# Shaping a minibinder for a bacterial ketosteroid isomerase-related protein

A tyrosine on a strand, followed by a glycine and an isoleucine, is the landmark of this site on a bacterial ketosteroid isomerase-related protein. The binder is a helical miniprotein of 71 residues. All structures and binding effects described here are computed, not measured.

Target sequence: MSANTFKQKARRFYEKINLGEFDEEYFGLFAEDIELFYPKYGFAYGKEAIVDFGAKVQGTVKSLAFDLDKFVYTCEGSRVAVEIVEYGITQSGKLFPDGKTSFGKFCNVFEFDGTGKIKRYHCYGDPDFAGEDAPRVLAFSRVD

Starting binder: MKLSEIESPEELIEYLEENGFEEAAEAVKKAPYGFKDLLEAKESPAELRHAFEIFMPDSDSEQMRRIIEEL

Structure prediction before any mutation:
């Protein structure tokens, strides 16, 4: 299976979210034993973890979309890293990215199994929607 | 007036196309799910304006200004 096929499958995942189409095709993208990771939540396993992850995101984010045309892909074998661009509104009504608590940037890594299903999906990003990191963070430019 | 009555991404797309905002309409078509809750939460014109600026970063300045003025 080609790197272009894996890239297209990774892109399709975000496309389904943008369309709000959480149907048989969407859940069919994932292996039954998929491994999820996100720094704030840790590791979780199985298709039920996809549902749980979505629910945790909904607890923080009211509206979410991805700018698919700005995605940058890096592929090697059955692994695809995607530098995504996301935007939306939090449950508290805060728009993101705001250049402070969120820049809308993640680097998400997909690994595909021998049938072309996602067996690993690791999300690497660190938004701070509540502003709790500010006392501990030194930005590239100091603004305080 | 009609813009303030828009309640769905489909209605927003129709409004934008009817008023010549084709680039904005295409942005909504690509990610209608993200606009659904934004339309339901429009309690402040400034928040909705900011959302359009974020969701359509490549819109030209004049088109964006017209959309904002009509919200």

At the start, binder helix 4 sets I54 and F55 against that tyrosine, the target's Y87. Helix 3 runs from target N18 and L19 to K62 and I89, while binder K30 forms a salt bridge with target D69. Each mutant is made from, and compared with, the best design so far, called the working design. Edits always refer to the binder.

## 1. K29F and F55V

Do K29F and F55V help, hurt or make no difference? They are predicted to hurt. Binder K29 only grazes target L19, whereas F55 rests on target Y87. The mutant has no reliable pose, and either edit could be responsible.

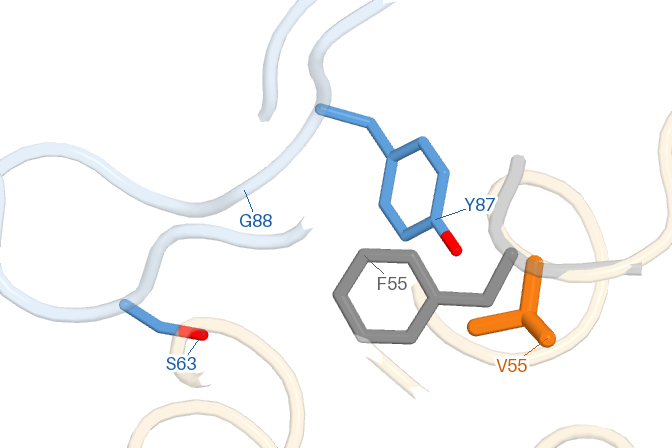
F55V laid onto the earlier pose near target S63, Y87 and G88, with the old side chain gray, the new one orange and target residues blue. Each close-up shows one of several predicted models, with close polar atoms joined by dashes; the text counts only contacts that most of the models share.

## 2. Y33P and F55V

What do Y33P and F55V do to binding strength? Predicted strength decreases. Binder Y33 lies against target G20 and F22 and shares a backbone hydrogen bond with N18. The pair removes two aromatic rings from the interface, and the mutant cannot be placed with confidence.

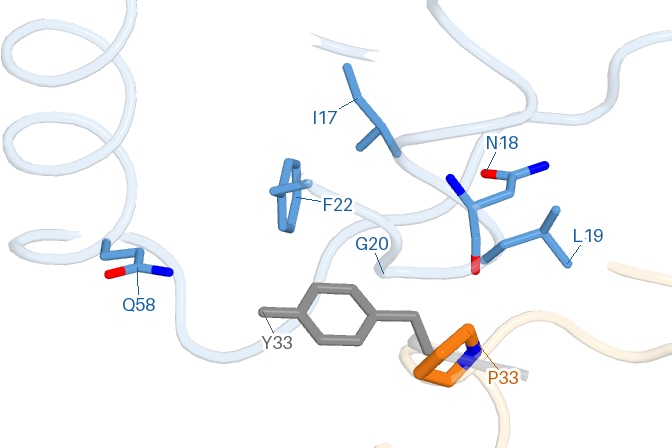
Y33P near target N18, G20 and F22.

## 3. I54N

Does I54N give the target a stronger partner? No, a weaker one is predicted. Binder I54 leans on target Y87, and with asparagine the pose becomes uncertain. A polar amide is probably a poor substitute for hydrocarbon beside that ring.

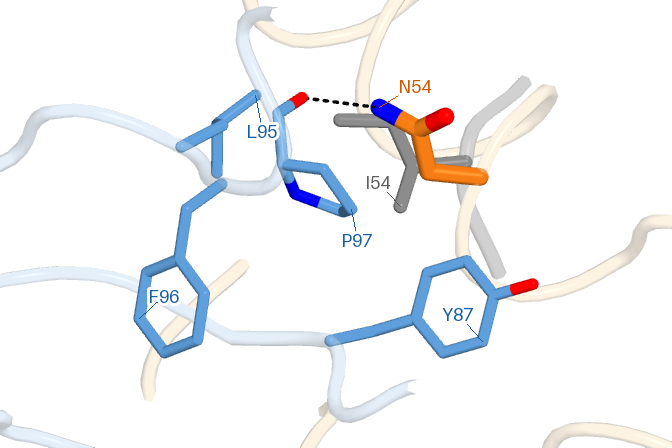
I54N near target Y87, L95, F96 and P97.

## 4. G34L and D37A

Would G34L with D37A mature affinity? Yes, predicted affinity rises greatly. Binder L34 keeps the backbone hydrogen bond that glycine makes to target S63 and adds packing on A65, G88 and I89. A37 touches target K62, as the aspartate does. Nearby, binder K30 and Y33 gain backbone hydrogen bonds to target N18 and S63 respectively, while A31 eases off N18.

Leucine plausibly fills space over small target residues, though the two edits are not tested separately. Both enter the working design.

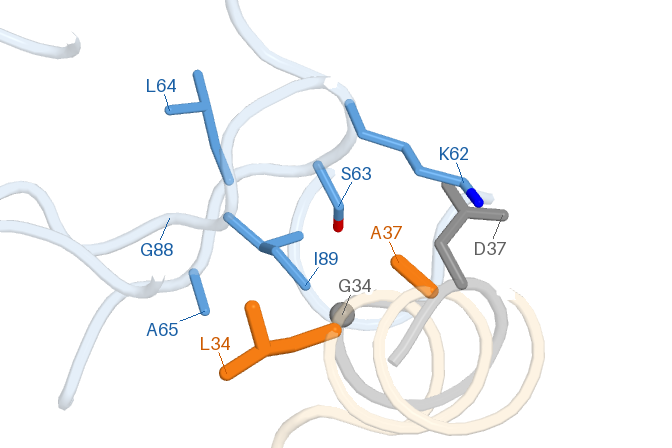
G34L and D37A near target K62, S63, A65, G88 and I89.

## 5. L38M and A51V

Do L38M and A51V leave binding unchanged? No, modelled binding goes down. Binder position 38 gives up its packing on target I89 and merely brushes L95. V51 sits more firmly on target L95 than alanine does, and binder Y33 gains a hydrogen bond to target Q58. The loss at I89 may outweigh these gains.

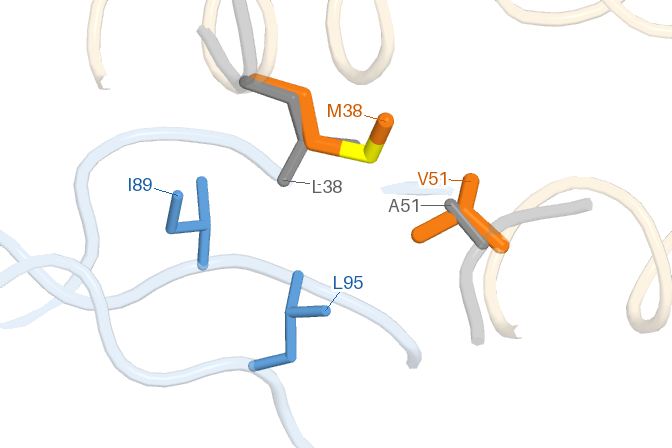
L38M and A51V near target I89 and L95.

## 6. A31N and L38Y

How does binding shift, if at all, with A31N and L38Y? It shifts far downward in the prediction. Binder A31 lies just within reach of target N18 and A65, and L38 rests on I89. Both replacements are larger and more polar, so either might crowd the interface; no dependable pose emerges.

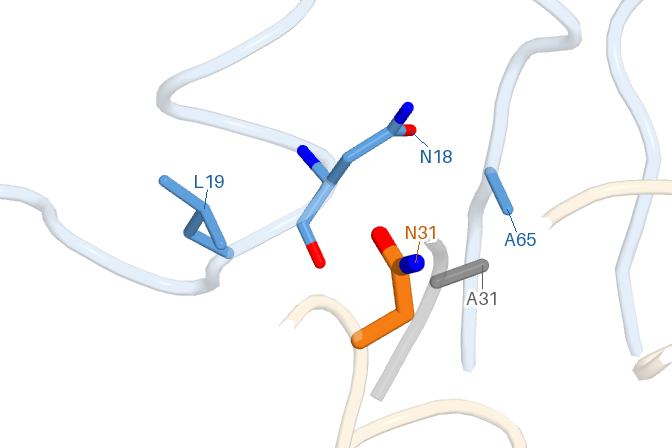
A31N near target N18, L19 and A65.

## 7. L34Y and A51M

Are L34Y and A51M helpful, harmful or neutral? They are predicted to be very harmful. Binder L34 fits against target A65, G88 and I89, and A51 skims L95. With both enlarged, the binder finds no convincing placement, perhaps for lack of room.

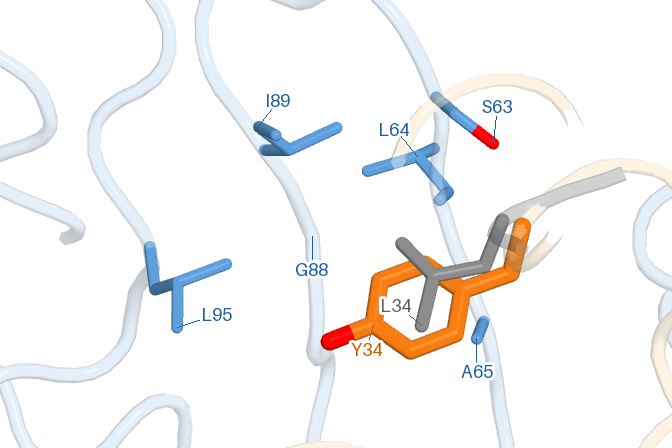
L34Y near target S63, A65, G88, I89 and L95.

## 8. L34F

What is the impact of L34F on binding strength? Computed strength drops sharply. The ring keeps leucine's packing on target A65, G88 and I89 and also reaches L95. However, the backbone hydrogen bonds from binder residues 33 and 34 to target S63 disappear, as does the one from K30 to target N18. The extra bulk seems to push the binder out of its close fit.

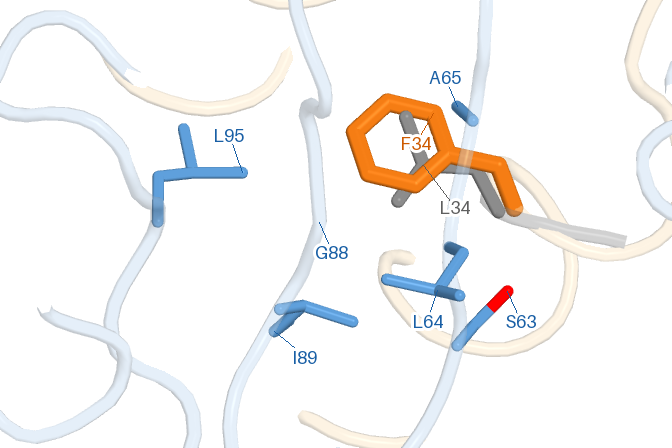
L34F near target S63, A65, G88, I89 and L95.

## 9. Y33E

Does the target gain a stronger partner from Y33E? No, the prediction is a much weaker one. Binder Y33 contacts target N18, G20, F22 and S63, and the glutamate mutant has no trustworthy pose. A negative charge may be costly in this partly nonpolar spot.

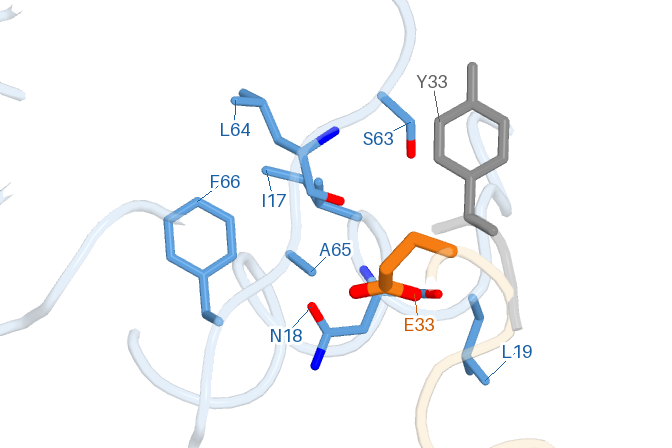
Y33E laid onto the earlier pose near target N18, L19 and S63.

## 10. K30Y and F55V

Are K30Y and F55V affinity-maturing changes? No, they severely erode predicted affinity. Binder K30 pairs with target D69, while F55 in this working design lies on target A65, F66 and D67. Tyrosine cannot form the salt bridge and valine has less reach, but with the pose unresolved, neither can be singled out.

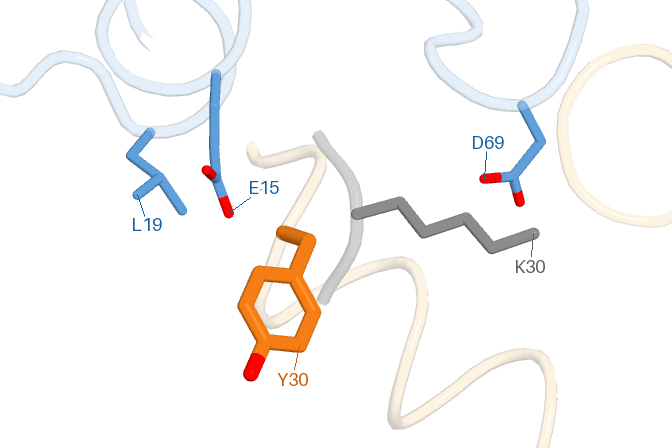
K30Y laid onto the earlier pose near target E15, L19 and D69.

## 11. L34T

Is binding unchanged by L34T? No, it is expected to fall steeply, and the pose becomes unreliable. Threonine is shorter and more polar than leucine, so it probably cannot cover target A65, G88 and I89 in the same way.

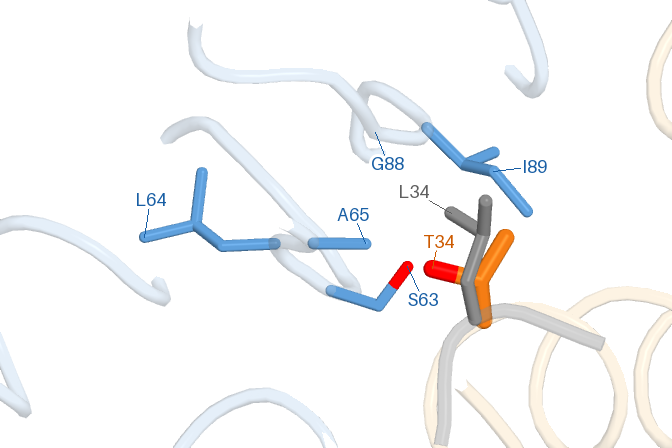
L34T near target S63, A65, G88 and I89.

## 12. A27K

Which way, if any, does A27K move binding? Predicted binding moves upward. Binder A27 has no lasting contact with the target, but lysine reaches D67 to form a salt bridge and also lies against Y87. Its charged tip and hydrocarbon stem appear to suit these two neighbours.

Binder L34 adds packing on target S63, L64 and Y87, although the backbone hydrogen bonds to S63 are lost. A27K joins the working design.

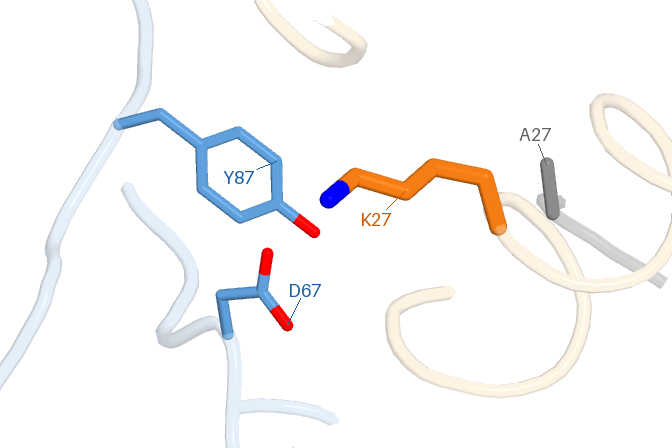
A27K near target D67 and Y87.

## 13. L34Q

Does L34Q help, hurt or do neither? It is predicted to hurt badly. Binder L34 now rests on target S63, L64, A65, Y87 and G88. Glutamine brings an amide into this largely nonpolar patch, which may be why no clear pose is found.

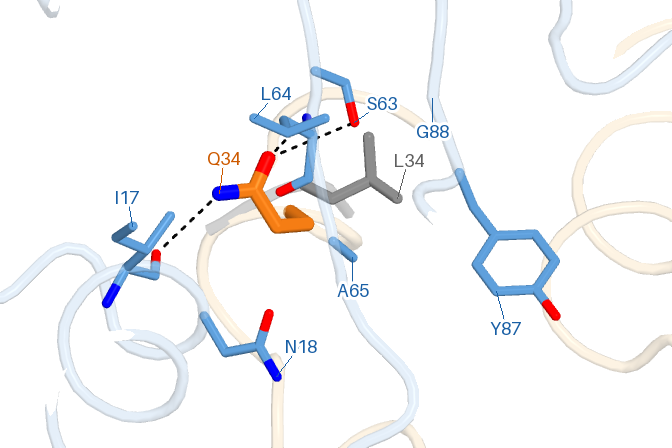
L34Q near target S63, L64, A65, Y87 and G88.

## 14. F35Y

How does F35Y affect binding strength? Modelled strength decreases greatly. Neither residue keeps in touch with the target, and the only contact lost is between binder K27 and target Y87. That hardly explains so large a drop; the added hydroxyl might disturb the binder's own packing.

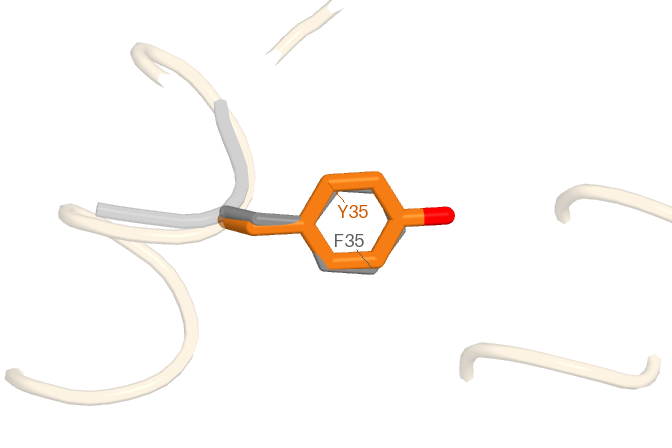
F35Y, with no target residue close enough to be drawn.

## 15. K30E and L34I

Do K30E and L34I make a stronger partner for the target? No, a far weaker one by prediction. Binder E30 replaces the salt bridge to target D69 with a negative charge close to both D67 and D69. I34 keeps most of leucine's contacts but misses target L64, and binder K27 and F55 also lose packing. Repulsion is a likely cause, though the isoleucine may contribute.

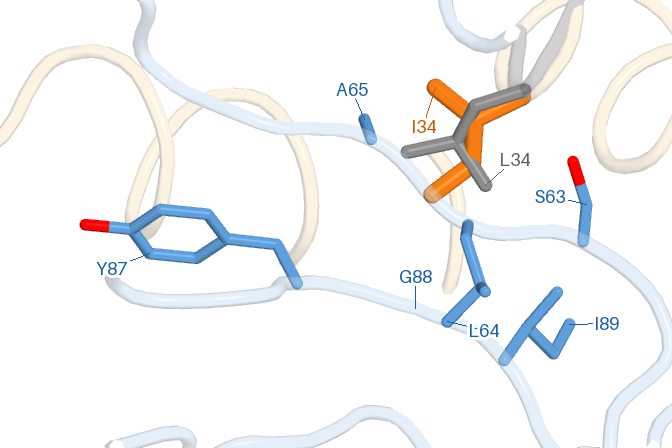
L34I near target S63, L64, A65, Y87 and G88.

## 16. F55V

Would F55V alone count as affinity maturation? No, it erodes computed affinity. Binder F55 spans target Y87, G88 and L95, whereas valine reaches only Y87. Binder A51 settles onto L95, but K27 loses its hold on target D67 and Y87. The large ring appears both to cover the patch and to steady neighbouring contacts.

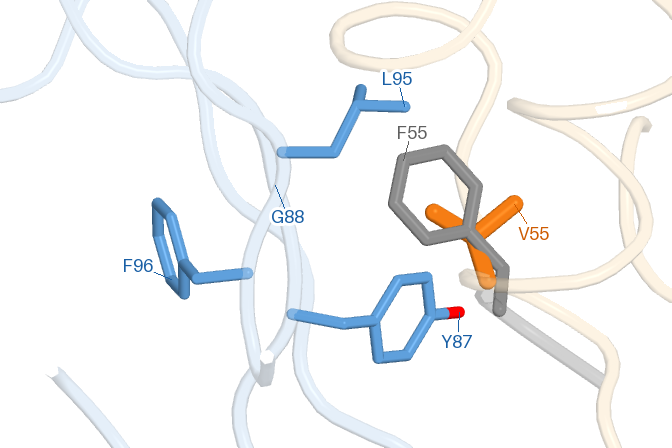
F55V near target Y87, G88, L95 and F96.

## 17. F21L and F55A

Does binding stay the same with F21L and F55A? No, predicted binding goes far down. Binder A55 keeps none of phenylalanine's contacts with target Y87, G88 and L95. This fits the result with valine, although F21L, which makes no stable target contact before or after, could add an indirect cost.

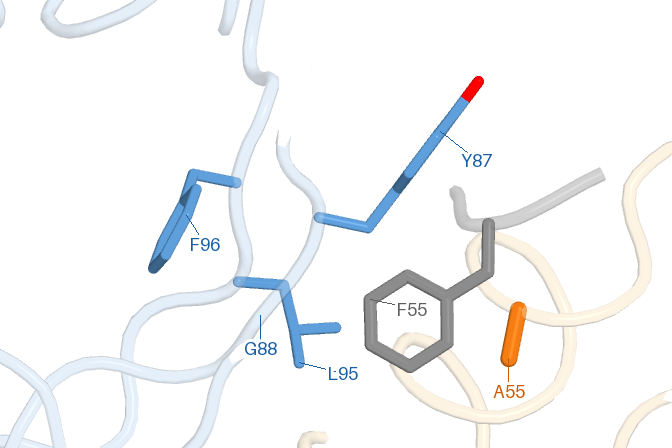
F55A near target Y87, G88, L95 and F96.

## 18. Y33P and M56L

Is there any shift in binding with Y33P and M56L? Essentially none is predicted. Binder P33 trades tyrosine's contacts with target N18, G20 and F22 for packing on L19, while position 56 stays out of steady contact. Binder K30 also loses its hydrogen bond to target N18, and L34 its contact with L64.

Tyrosine thus seems replaceable, at least alongside M56L, but neither edit is carried forward.

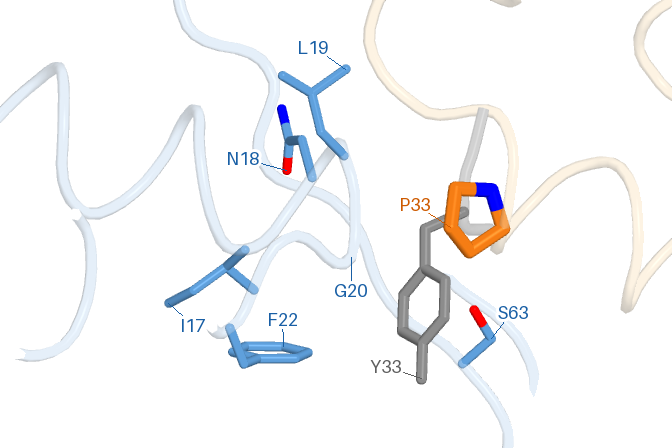
Y33P near target N18, L19, G20 and F22.

## 19. S8T and A41T

Do S8T and A41T help, hurt or leave things level? They are predicted to help. Binder position 8 has no persistent target contact with either residue, and T41 rests on target K62 just as alanine does. The contacts do not explain the gain or show which edit supplies it. Both are kept.

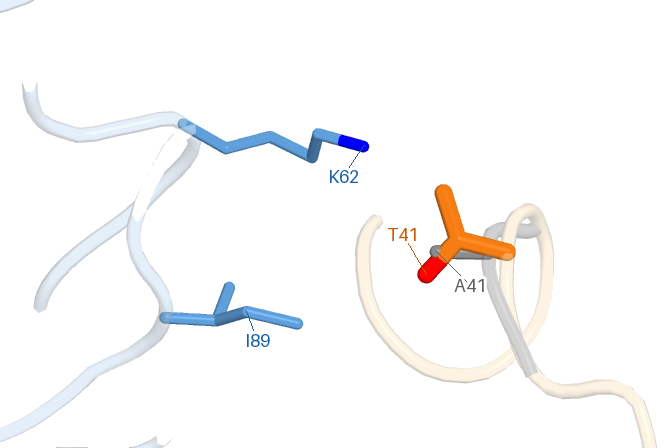
A41T near target K62 and I89.

## What the target wants

The best design overall carries S8T, A27K, G34L, D37A and A41T. It has a confidently modelled interface and is predicted to bind far better than the starting binder.

Final binder: MKLSEIETPEELIEYLEENGFEEAAEKVKKAPYLFKALLETKESPAELRHAFEIFMPDSDSEQMRRIIEEL

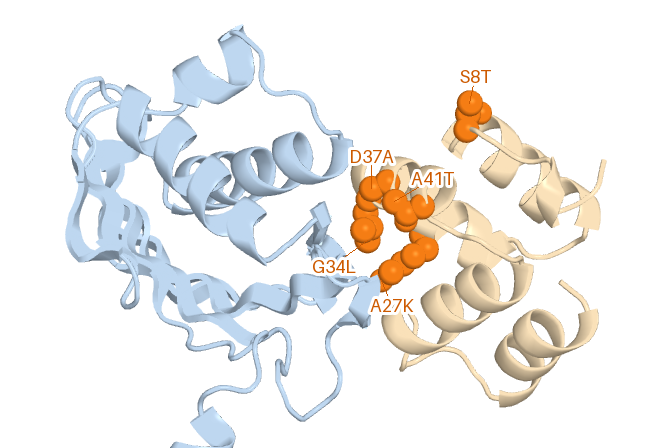
The whole final complex, with the target pale blue, the binder pale orange and side chains that differ from the start as orange spheres.

The predictions favor a nonpolar centre over the target's strands. Binder position 34 does best with leucine, lying across target S63, L64, A65, Y87 and G88. Position 55 suits a large ring covering target Y87, G88 and L95. Binder I54, now on target L95, is best kept hydrophobic, and L38 on target I89 is worth retaining, though it is only tested in paired edits.

At the edge, the predictions favor complementary charges: binder K27 with target D67 and K30 with D69. Binder D58 also pairs with target K70, but is untested. Position 33 accommodates tyrosine or, in one pairing, proline.

They disfavor aromatic or polar replacements at binder position 34, smaller side chains at 55, asparagine at 54, glutamate at 33 and probably at 30, and tyrosine at 35, even though that position makes no steady contact with the target.